Changes to a nanobody designed against CutA

The target was the divalent-cation tolerance protein CutA from Actinomycetes: MTAENVVVTTTTDSEDAARSLAAGAIEARLGACAQVLGPVTSVYRWEGAVQTEPEWRVEIKTTARRSEELTAHLLEHHTYDTPEVITTPITGGSPAYLSWLAEETR

The starting nanobody, numbered sequentially rather than by an antibody scheme, was: DVQLVESGGGLVQAGGSLRVSCAASGRTPSIGRQGWFRQAPGKEREFVAAIRWRNDKKYYADSVKGRFTISRDSAKNTVYLQMNSLKPEDTAVYYCAAGGGRRQRDPVEESNYQYWGQGTQVTVSS

Predicted structure:
Amino acid sequence: MTAENVVVTTTTDSEDAARSLAAGAIEARLGACAQVLGPVTSVYRWEGAVQTEPEWRVEIKTTARRSEELTAHLLEHHTYDTPEVITTPITGGSPAYLSWLAEETR
Amino acid sequence: DVQLVESGGGLVQAGGSLRVSCAASGRTPSIGRQGWFRQAPGKEREFVAAIRWRNDKKYYADSVKGRFTISRDSAKNTVYLQMNSLKPEDTAVYYCAAGGGRRQRDPVEESNYQYWGQGTQVTVSS
């Protein structure tokens, strides 16, 4: 089972940074739709201590074909020392939306 | 842990050049950026320059911009600071620092660097 469509997710420390990453990805046609969510509470361990901090999440729907280029684009424009840029498969969805997604990311 | 070893300090005439090096060893995945601070006698330690590991983004203090260049050799885990057009006011102990985290942190703030070298003396004679 091979996903043709994916969500690429990244996280940043301000809404403005998240909106900028979202807009850049769409303008470059590396994603069809990007959603900015937040603030969210991020909980993680770093150097032995649990951190709790607000962050903003960007979820970008794209095709598997574009996902490596999208990942590189996000890493280039990201400000974090260790940015989260992860890919999850879209295992299904409404056909018209998935067709539109593929068309916008040709 | 990360260990940092500076080298390359010394005495140089005003207008001259010097290159200092900082080799990093140990658990390098925790390094997000590496940089240089300096402390002149009787003054607070101040930011000089930094470089981000993953994409070589460079940061400079205004007082050294255009004269100093930071660079990195990823094969050797070593960061260099090329210091040109040196002035007597550049005389200081130069400390290598490394820091990391998941998120971004201001490169000029000492509290954002968890690992420090012992320092190397740079003396610029007039």

Every structure and outcome described here was computed, and none has been confirmed by experiment.

The first step was R33P, in the binder's CDR1, and it was predicted to hurt binding. R33 had formed a salt bridge with the target's D81, and the proline variant could not be placed on the target with confidence. Proline removes the charge and also constrains the backbone, so either could have been responsible. The starting design remained the template.

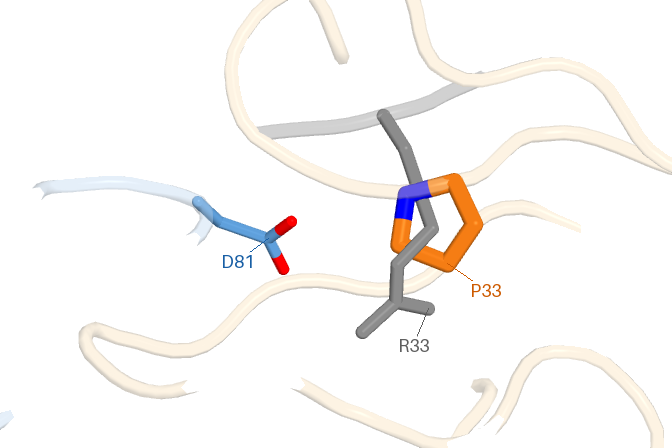
R33P beside the target's D81, with the old side chain in gray, the new one in orange and the target in blue. Only one of the repeated predictions is pictured each time, with dashes for its possible hydrogen bonds; the description keeps to bonds found in a majority of the models.

With G101L, in CDR3, predicted binding went down. The glycine had hydrogen-bonded through its backbone to the target's T82. Leucine could in principle do the same, but the variant had no reliable docked structure, so there were no new contacts to explain the loss. The template kept its glycine.

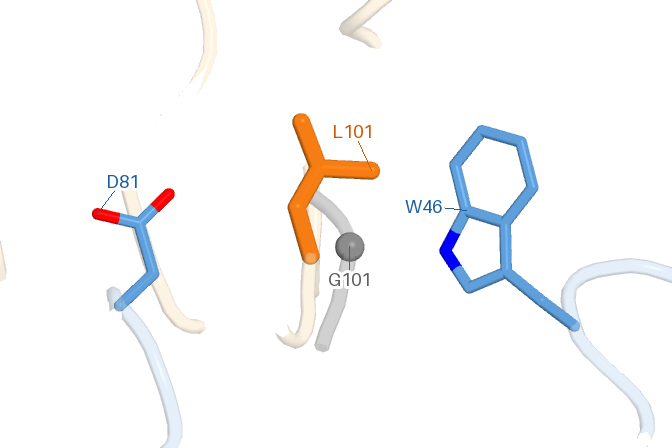
G101L with the target's W46 and D81.

After G101Y, at the same position, the modelled interface was plausibly less stable. Again no trustworthy arrangement emerged to compare with the glycine's backbone bond to the target's T82. Together with the leucine, this suggested that a bulky, largely nonpolar side chain was a poor fit here. The change was dropped.

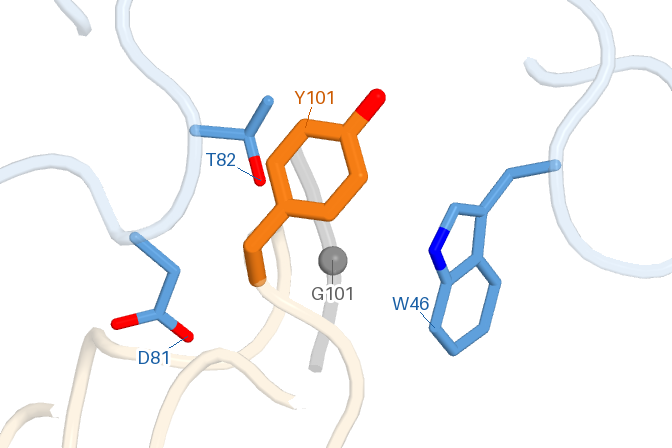
G101Y laid onto the earlier design's pose, with the target's W46, D81 and T82.

The Q114H mutant, changed near the end of CDR3, looked like a wash in the prediction. Glutamine only grazed the target's E47, and histidine did likewise. Exchanging one polar side chain for another at such a loose contact apparently mattered little, and the template stayed as it was.

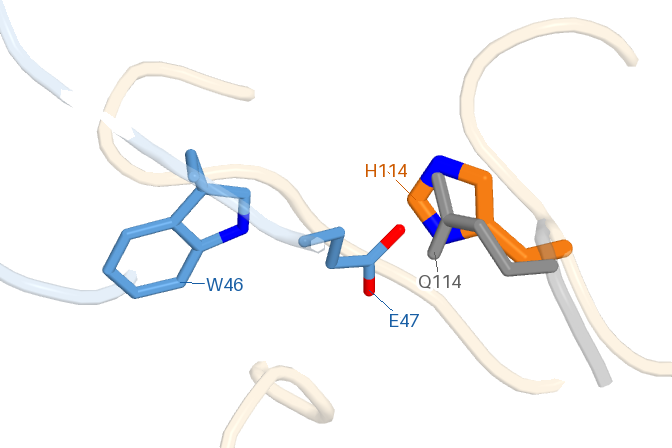
Q114H with the target's W46 and E47.

Next came G32T, in CDR1, which was predicted to help binding. The glycine had hardly reached the target's D81, whereas threonine lay against both W46 and D81 and hydrogen-bonded to the aspartate. Its methyl group and hydroxyl suit a spot where an aromatic ring neighbors a carboxylate, which probably outweighed the binder's R52 losing its packing with the target's T79. This became the template.

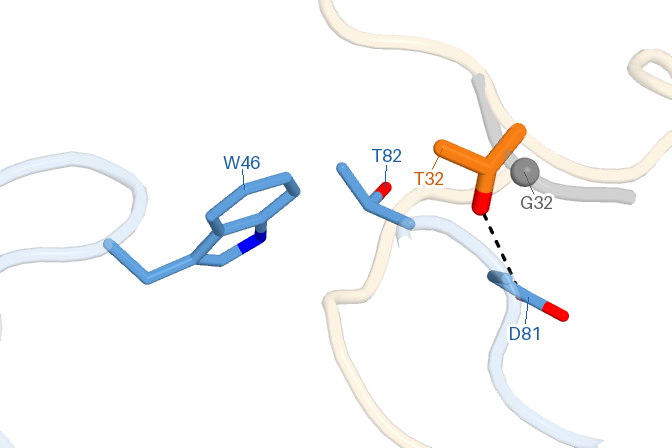
G32T with the target's W46, D81 and T82.

For R102H, in CDR3, predicted binding fell steeply. The arginine had rested against the target's Y44 and W46, formed a salt bridge with E55 and made backbone-to-backbone hydrogen bonds with D81 and T82. The histidine variant gave no dependable complex. Being shorter and mostly uncharged, histidine presumably could not both span the aromatic rings and pair with the glutamate. R102 stayed.

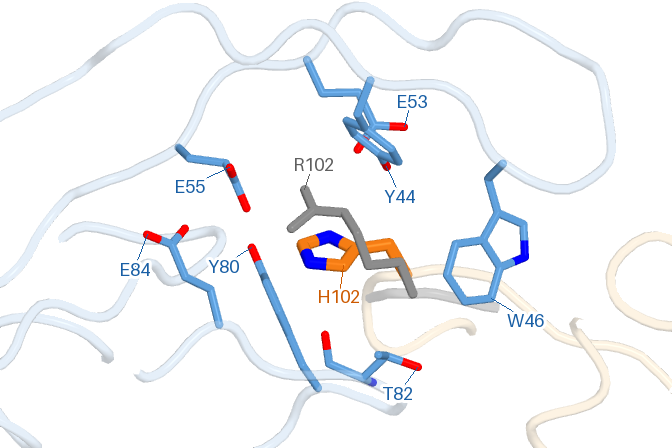
R102H with the target's Y44, W46, E53, E55, Y80, T82 and E84.

After Q104R, also in CDR3, the modelled interface was plausibly as stable as before. The glutamine's hydrogen bond to the target's T79 gave way to a salt bridge between the arginine and the target's D13. That appeared to be an even trade, and the template retained Q104.

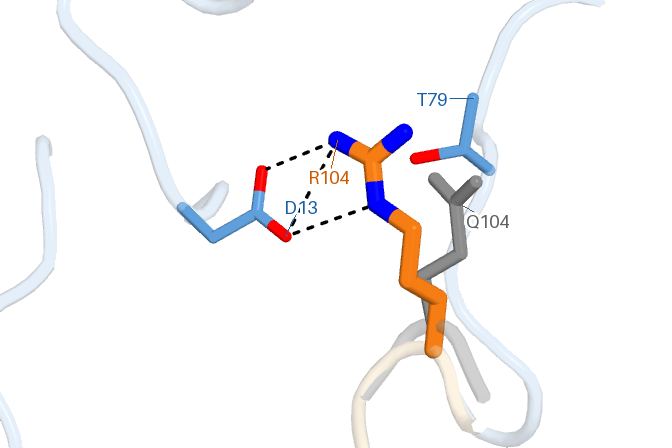
Q104R with the target's D13 and T79.

The R105N/Q114N mutant, with both changes in CDR3, looked like a predicted improvement. R105 had made no consistent contact, N105 just brushed the target's D81, and N114 stayed as marginal to the target's E47 as the glutamine had been. The clearer gains were elsewhere: the binder's G101 made a backbone hydrogen bond to the target's D81, and its Q104 lay against and hydrogen-bonded to the target's D13. The loop may have settled differently, though neither change could be credited alone. Both went into the template.

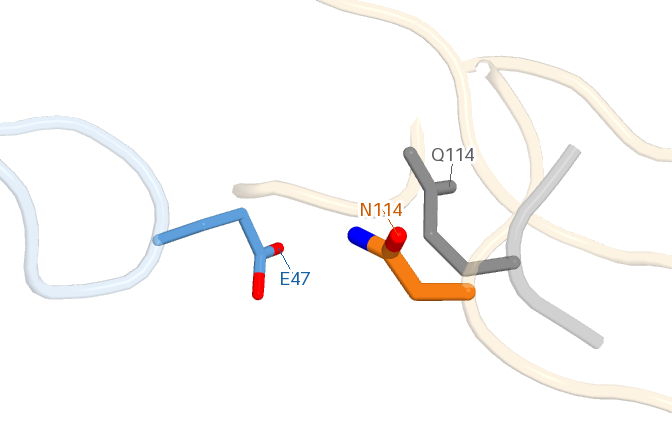
Q114N, one of the two changes, with the target's E47.

Then came G101D, which was expected to strengthen binding. Where the glycine's backbone had bonded to the target's D81, the aspartate's backbone bonded to both D81 and T82. An acid is a surprising fit so close to a target aspartate, but these bonds belonged to the main chain. A short polar side chain may have steadied the loop in a way that leucine and tyrosine had not. D101 was carried forward.

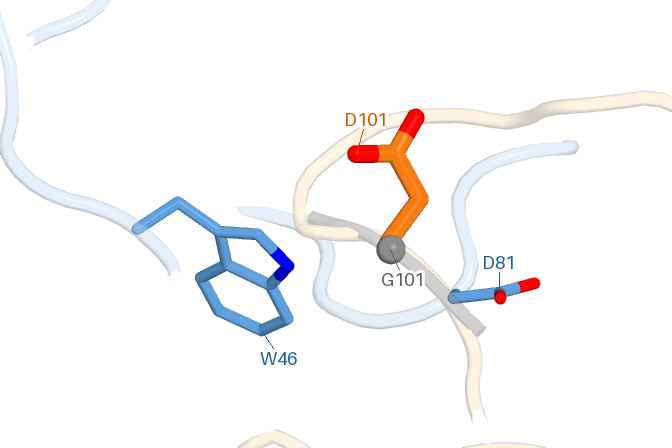
G101D with the target's W46 and D81.

Q104R was tried again on this template, and predicted binding dropped sharply. By now the glutamine both hydrogen-bonded to and nestled against the target's D13 and T79, while arginine offered only the salt bridge to D13. Elsewhere, the binder's D101 lost its bond to the target's D81, R103 its packing with E55, and N114 a hydrogen bond that it now made to E47. The same change had been neutral earlier, probably because the glutamine then had less to give up. It was not kept.

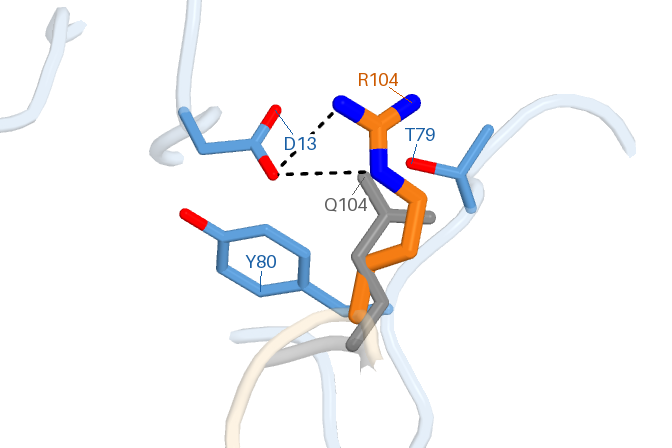
Q104R with the target's D13, T79 and Y80.

After R103K/Q104R, the modelled interface was plausibly much less stable. R103, in CDR3, had lain along the target's E53, E55 and Y80, with a salt bridge to E53, a hydrogen bond to the backbone of P54 and a main-chain bond to D81. Lysine held on to E53 and Y80 and reached D13, but lost the rest. R104 merely leaned on the target's T79, and the binder's D101 and N114 lost their bonds to D81 and E47, respectively. Q104R alone had already been very costly, so the lysine's share was unclear. The template was unchanged.

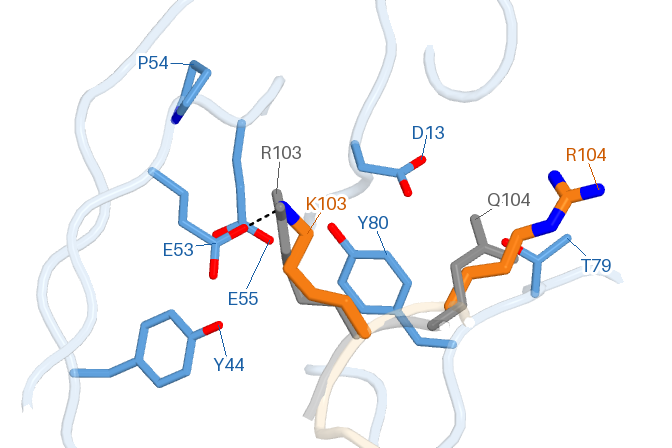
R103K/Q104R with the target's D13, Y44, E53, P54, E55, T79 and Y80.

The single R103K mutant looked like a step backward in the model. Lysine kept the salt bridge to the target's E53, the packing with Y80 and the main-chain bond to D81, and it touched D13, but it gave up E55 and the bond to P54. The binder's Q104 also lost its packing with D13, and N114 its bond to E47. Charge alone was evidently not enough, perhaps because arginine's broad guanidinium group can serve more partners than lysine's amine. R103 stayed.

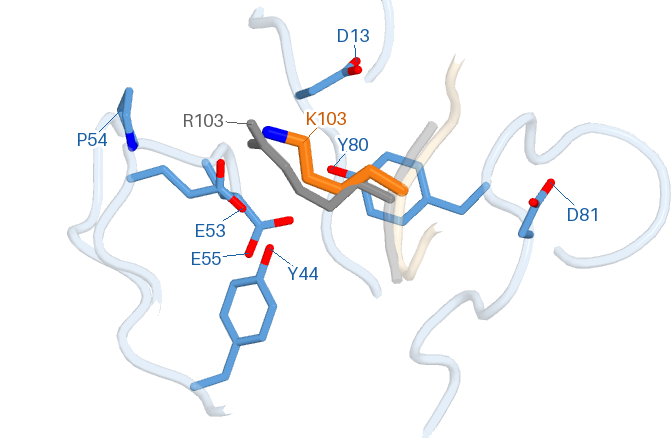
R103K with the target's D13, Y44, E53, P54, E55, Y80 and D81.

The next step, G100S in CDR3, was predicted to hurt binding badly. The glycine had only skimmed the target's W46 and D81, whereas serine made a backbone hydrogen bond to W46 and both touched and bonded to E47. The binder's R102 also gained contacts with the target's D81 and T82. However, the binder's S30 lost its packing with W46 and E47, and D101 its bond to D81. Serine may have crowded CDR1 or bent a turn that needed glycine, although the contacts did not account for so large a loss. G100 was retained.

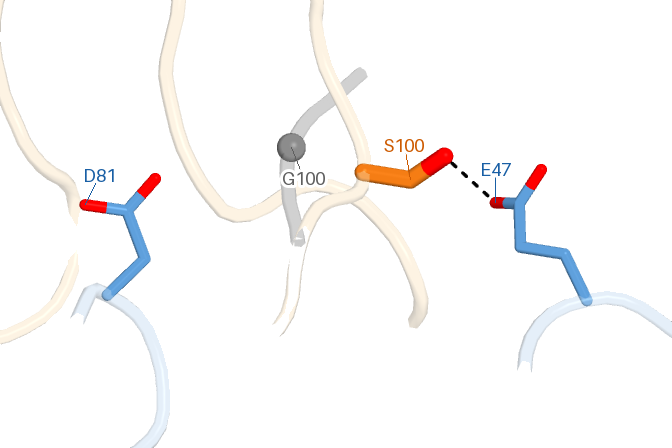
G100S with the target's E47 and D81.

With R102L, predicted binding went far down. Leucine still lay against the target's Y44 and W46, added packing with T82 and kept the backbone bond to it, but could form no salt bridge with E55. The binder's S30 and N114 both lost their hydrogen bonds to the target's E47. As with histidine, the likely lesson was that this position needed a long, positively charged side chain, and covering the rings was not sufficient. The template kept R102.

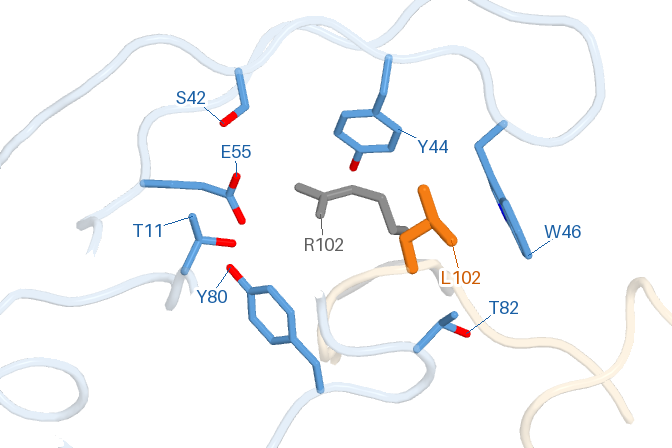
R102L with the target's T11, S42, Y44, W46, E55, Y80 and T82.

After G100S/R103K, the modelled interface was plausibly far less stable. Serine again bonded to the target's W46 and E47, with the same gains at the binder's R102 and losses at its S30 and D101. Lysine lay against the target's D13, E53, E55 and Y80 and kept the E53 salt bridge, but lacked the arginine's bonds to P54 and D81. Each change had been unfavorable alone, and together they showed no sign of compensating. Neither was adopted.

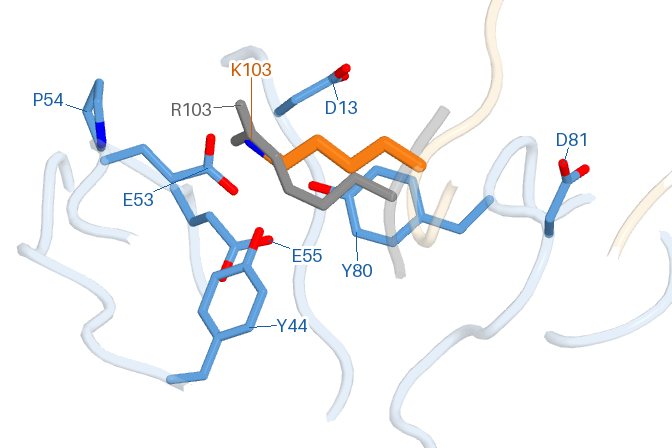
R103K, one of the two changes, with the target's D13, Y44, E53, P54, E55, Y80 and D81.

The N114R mutant looked like a setback in the prediction. Asparagine had hydrogen-bonded to the target's E47, but arginine scarcely met it despite the complementary charge, and the binder's R103 lost its packing with the target's E55. Glutamine and histidine had also only grazed E47, so the shorter asparagine may simply have fitted the available geometry in this template. It stayed.

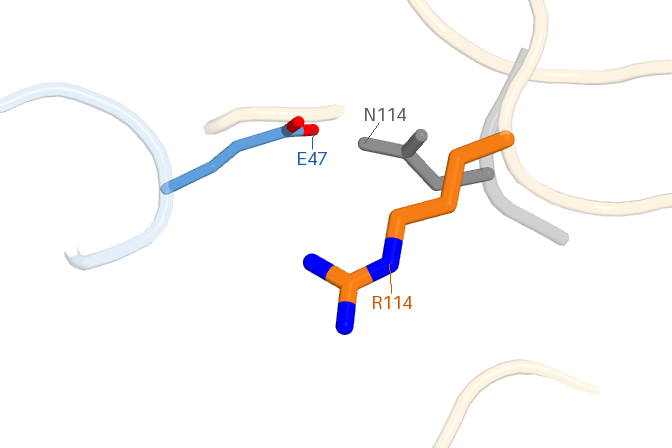
N114R with the target's E47.

Then came R52K, in CDR2, which was predicted to weaken binding. Arginine had combined a salt bridge to the target's D81 with a hydrogen bond to the backbone of T79. Lysine kept the salt bridge and lay against D81 but lost T79, while the binder's R54 lost its bond to the D81 backbone and N114 its bond to E47. As at position 103, guanidinium seemed to link partners that an amine could not. R52 was kept.

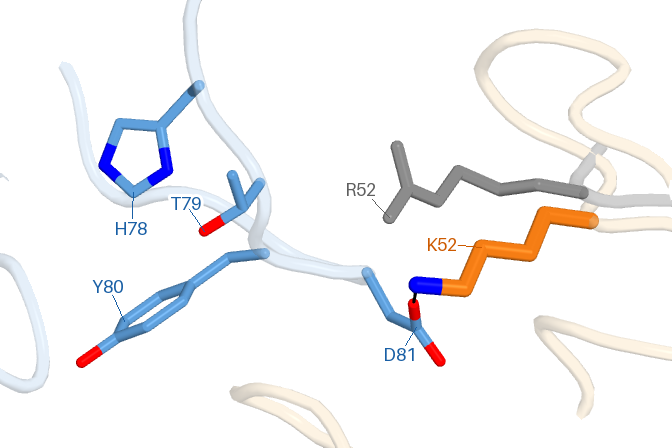
R52K with the target's H78, T79, Y80 and D81.

For P29G, in CDR1, predicted binding moved downward. Proline had made only glancing contact with the target's W46, and glycine made none that persisted. So small a difference explained little, but the proline's rigidity may have helped position the binder's neighboring S30 and T32. The template kept P29.

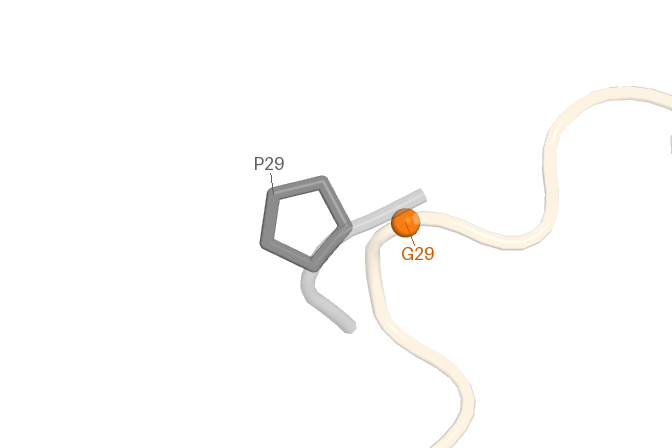
P29G, with no target residue close enough to be drawn.

After S30I/D101Y, the modelled interface was plausibly less stable. S30, in CDR1, had sat against the target's W46 and E47 and hydrogen-bonded to E47, whereas isoleucine, lacking a hydroxyl, hardly reached E47. Y101 kept the backbone bond to the target's T82 but not to D81. The binder's R54, R103 and N114 also lost bonds, to the target's D81, P54 and E47, respectively. The cost could not be divided between the two changes, and neither was kept.

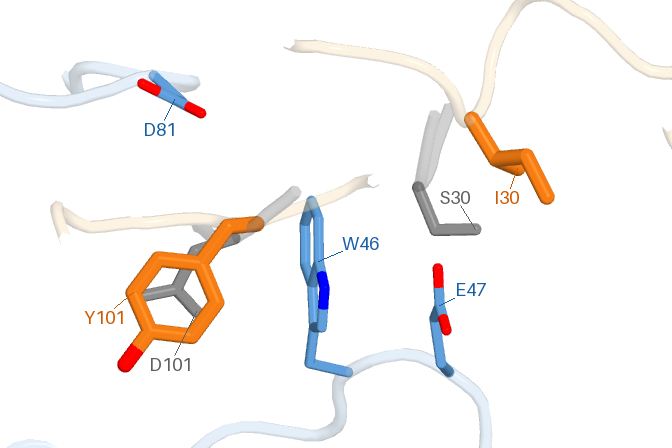
S30I/D101Y with the target's W46, E47 and D81.

The best design overall therefore carried G32T/G101D/R105N/Q114N. It was predicted to bind far better than the starting nanobody, although confidence in its modelled interface was only moderate.

Its sequence was: DVQLVESGGGLVQAGGSLRVSCAASGRTPSITRQGWFRQAPGKEREFVAAIRWRNDKKYYADSVKGRFTISRDSAKNTVYLQMNSLKPEDTAVYYCAAGGDRRQNDPVEESNYNYWGQGTQVTVSS

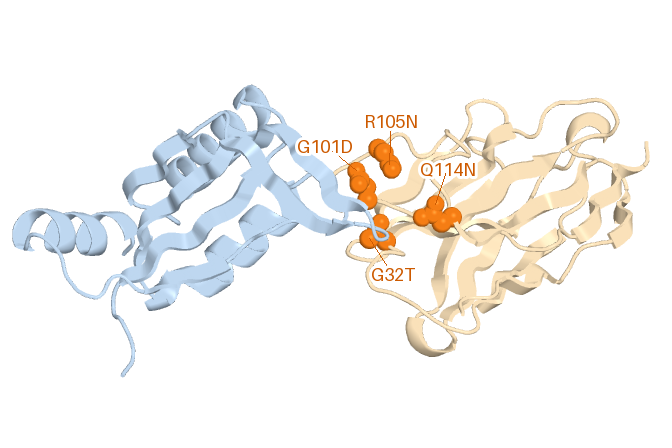
The whole final complex, with the target in pale blue, the binder in pale orange and the side chains that differ from the start as orange spheres.

Taken together, the predictions favored a binder that met this acidic, partly aromatic surface with well-placed arginines. In CDR3, R102 covered the target's Y44 and W46 while pairing with E55, and R103 lay against Y80 while pairing with E53. The binder's R33 and R52 both engaged the target's D81. Its R54 bonded to the target's backbone at L75, H78, Y80 and D81 and rested against P83, though that arginine was never varied.

Around these, the predictions favored compact polar side chains: T32 against the target's W46 and D81, D101 with its backbone bonded to D81 and T82, and Q104 between D13 and T79. The binder's S30 and N114 both bonded to the target's E47, although S30 was only ever changed in a pair and N114 arrived together with N105. Glycine at 100 and proline at 29 were preferred despite little direct contact, probably for loop shape.

The predictions argued against lysine at binder positions 52 and 103, histidine or leucine at 102, proline at 33, bulky nonpolar residues at 101 and serine at 100. Nor did they reward extra positive charge for its own sake: arginine at 104 or 114 brought no gain, and the modelled interface did better with shorter, neutral side chains that made well-placed hydrogen bonds.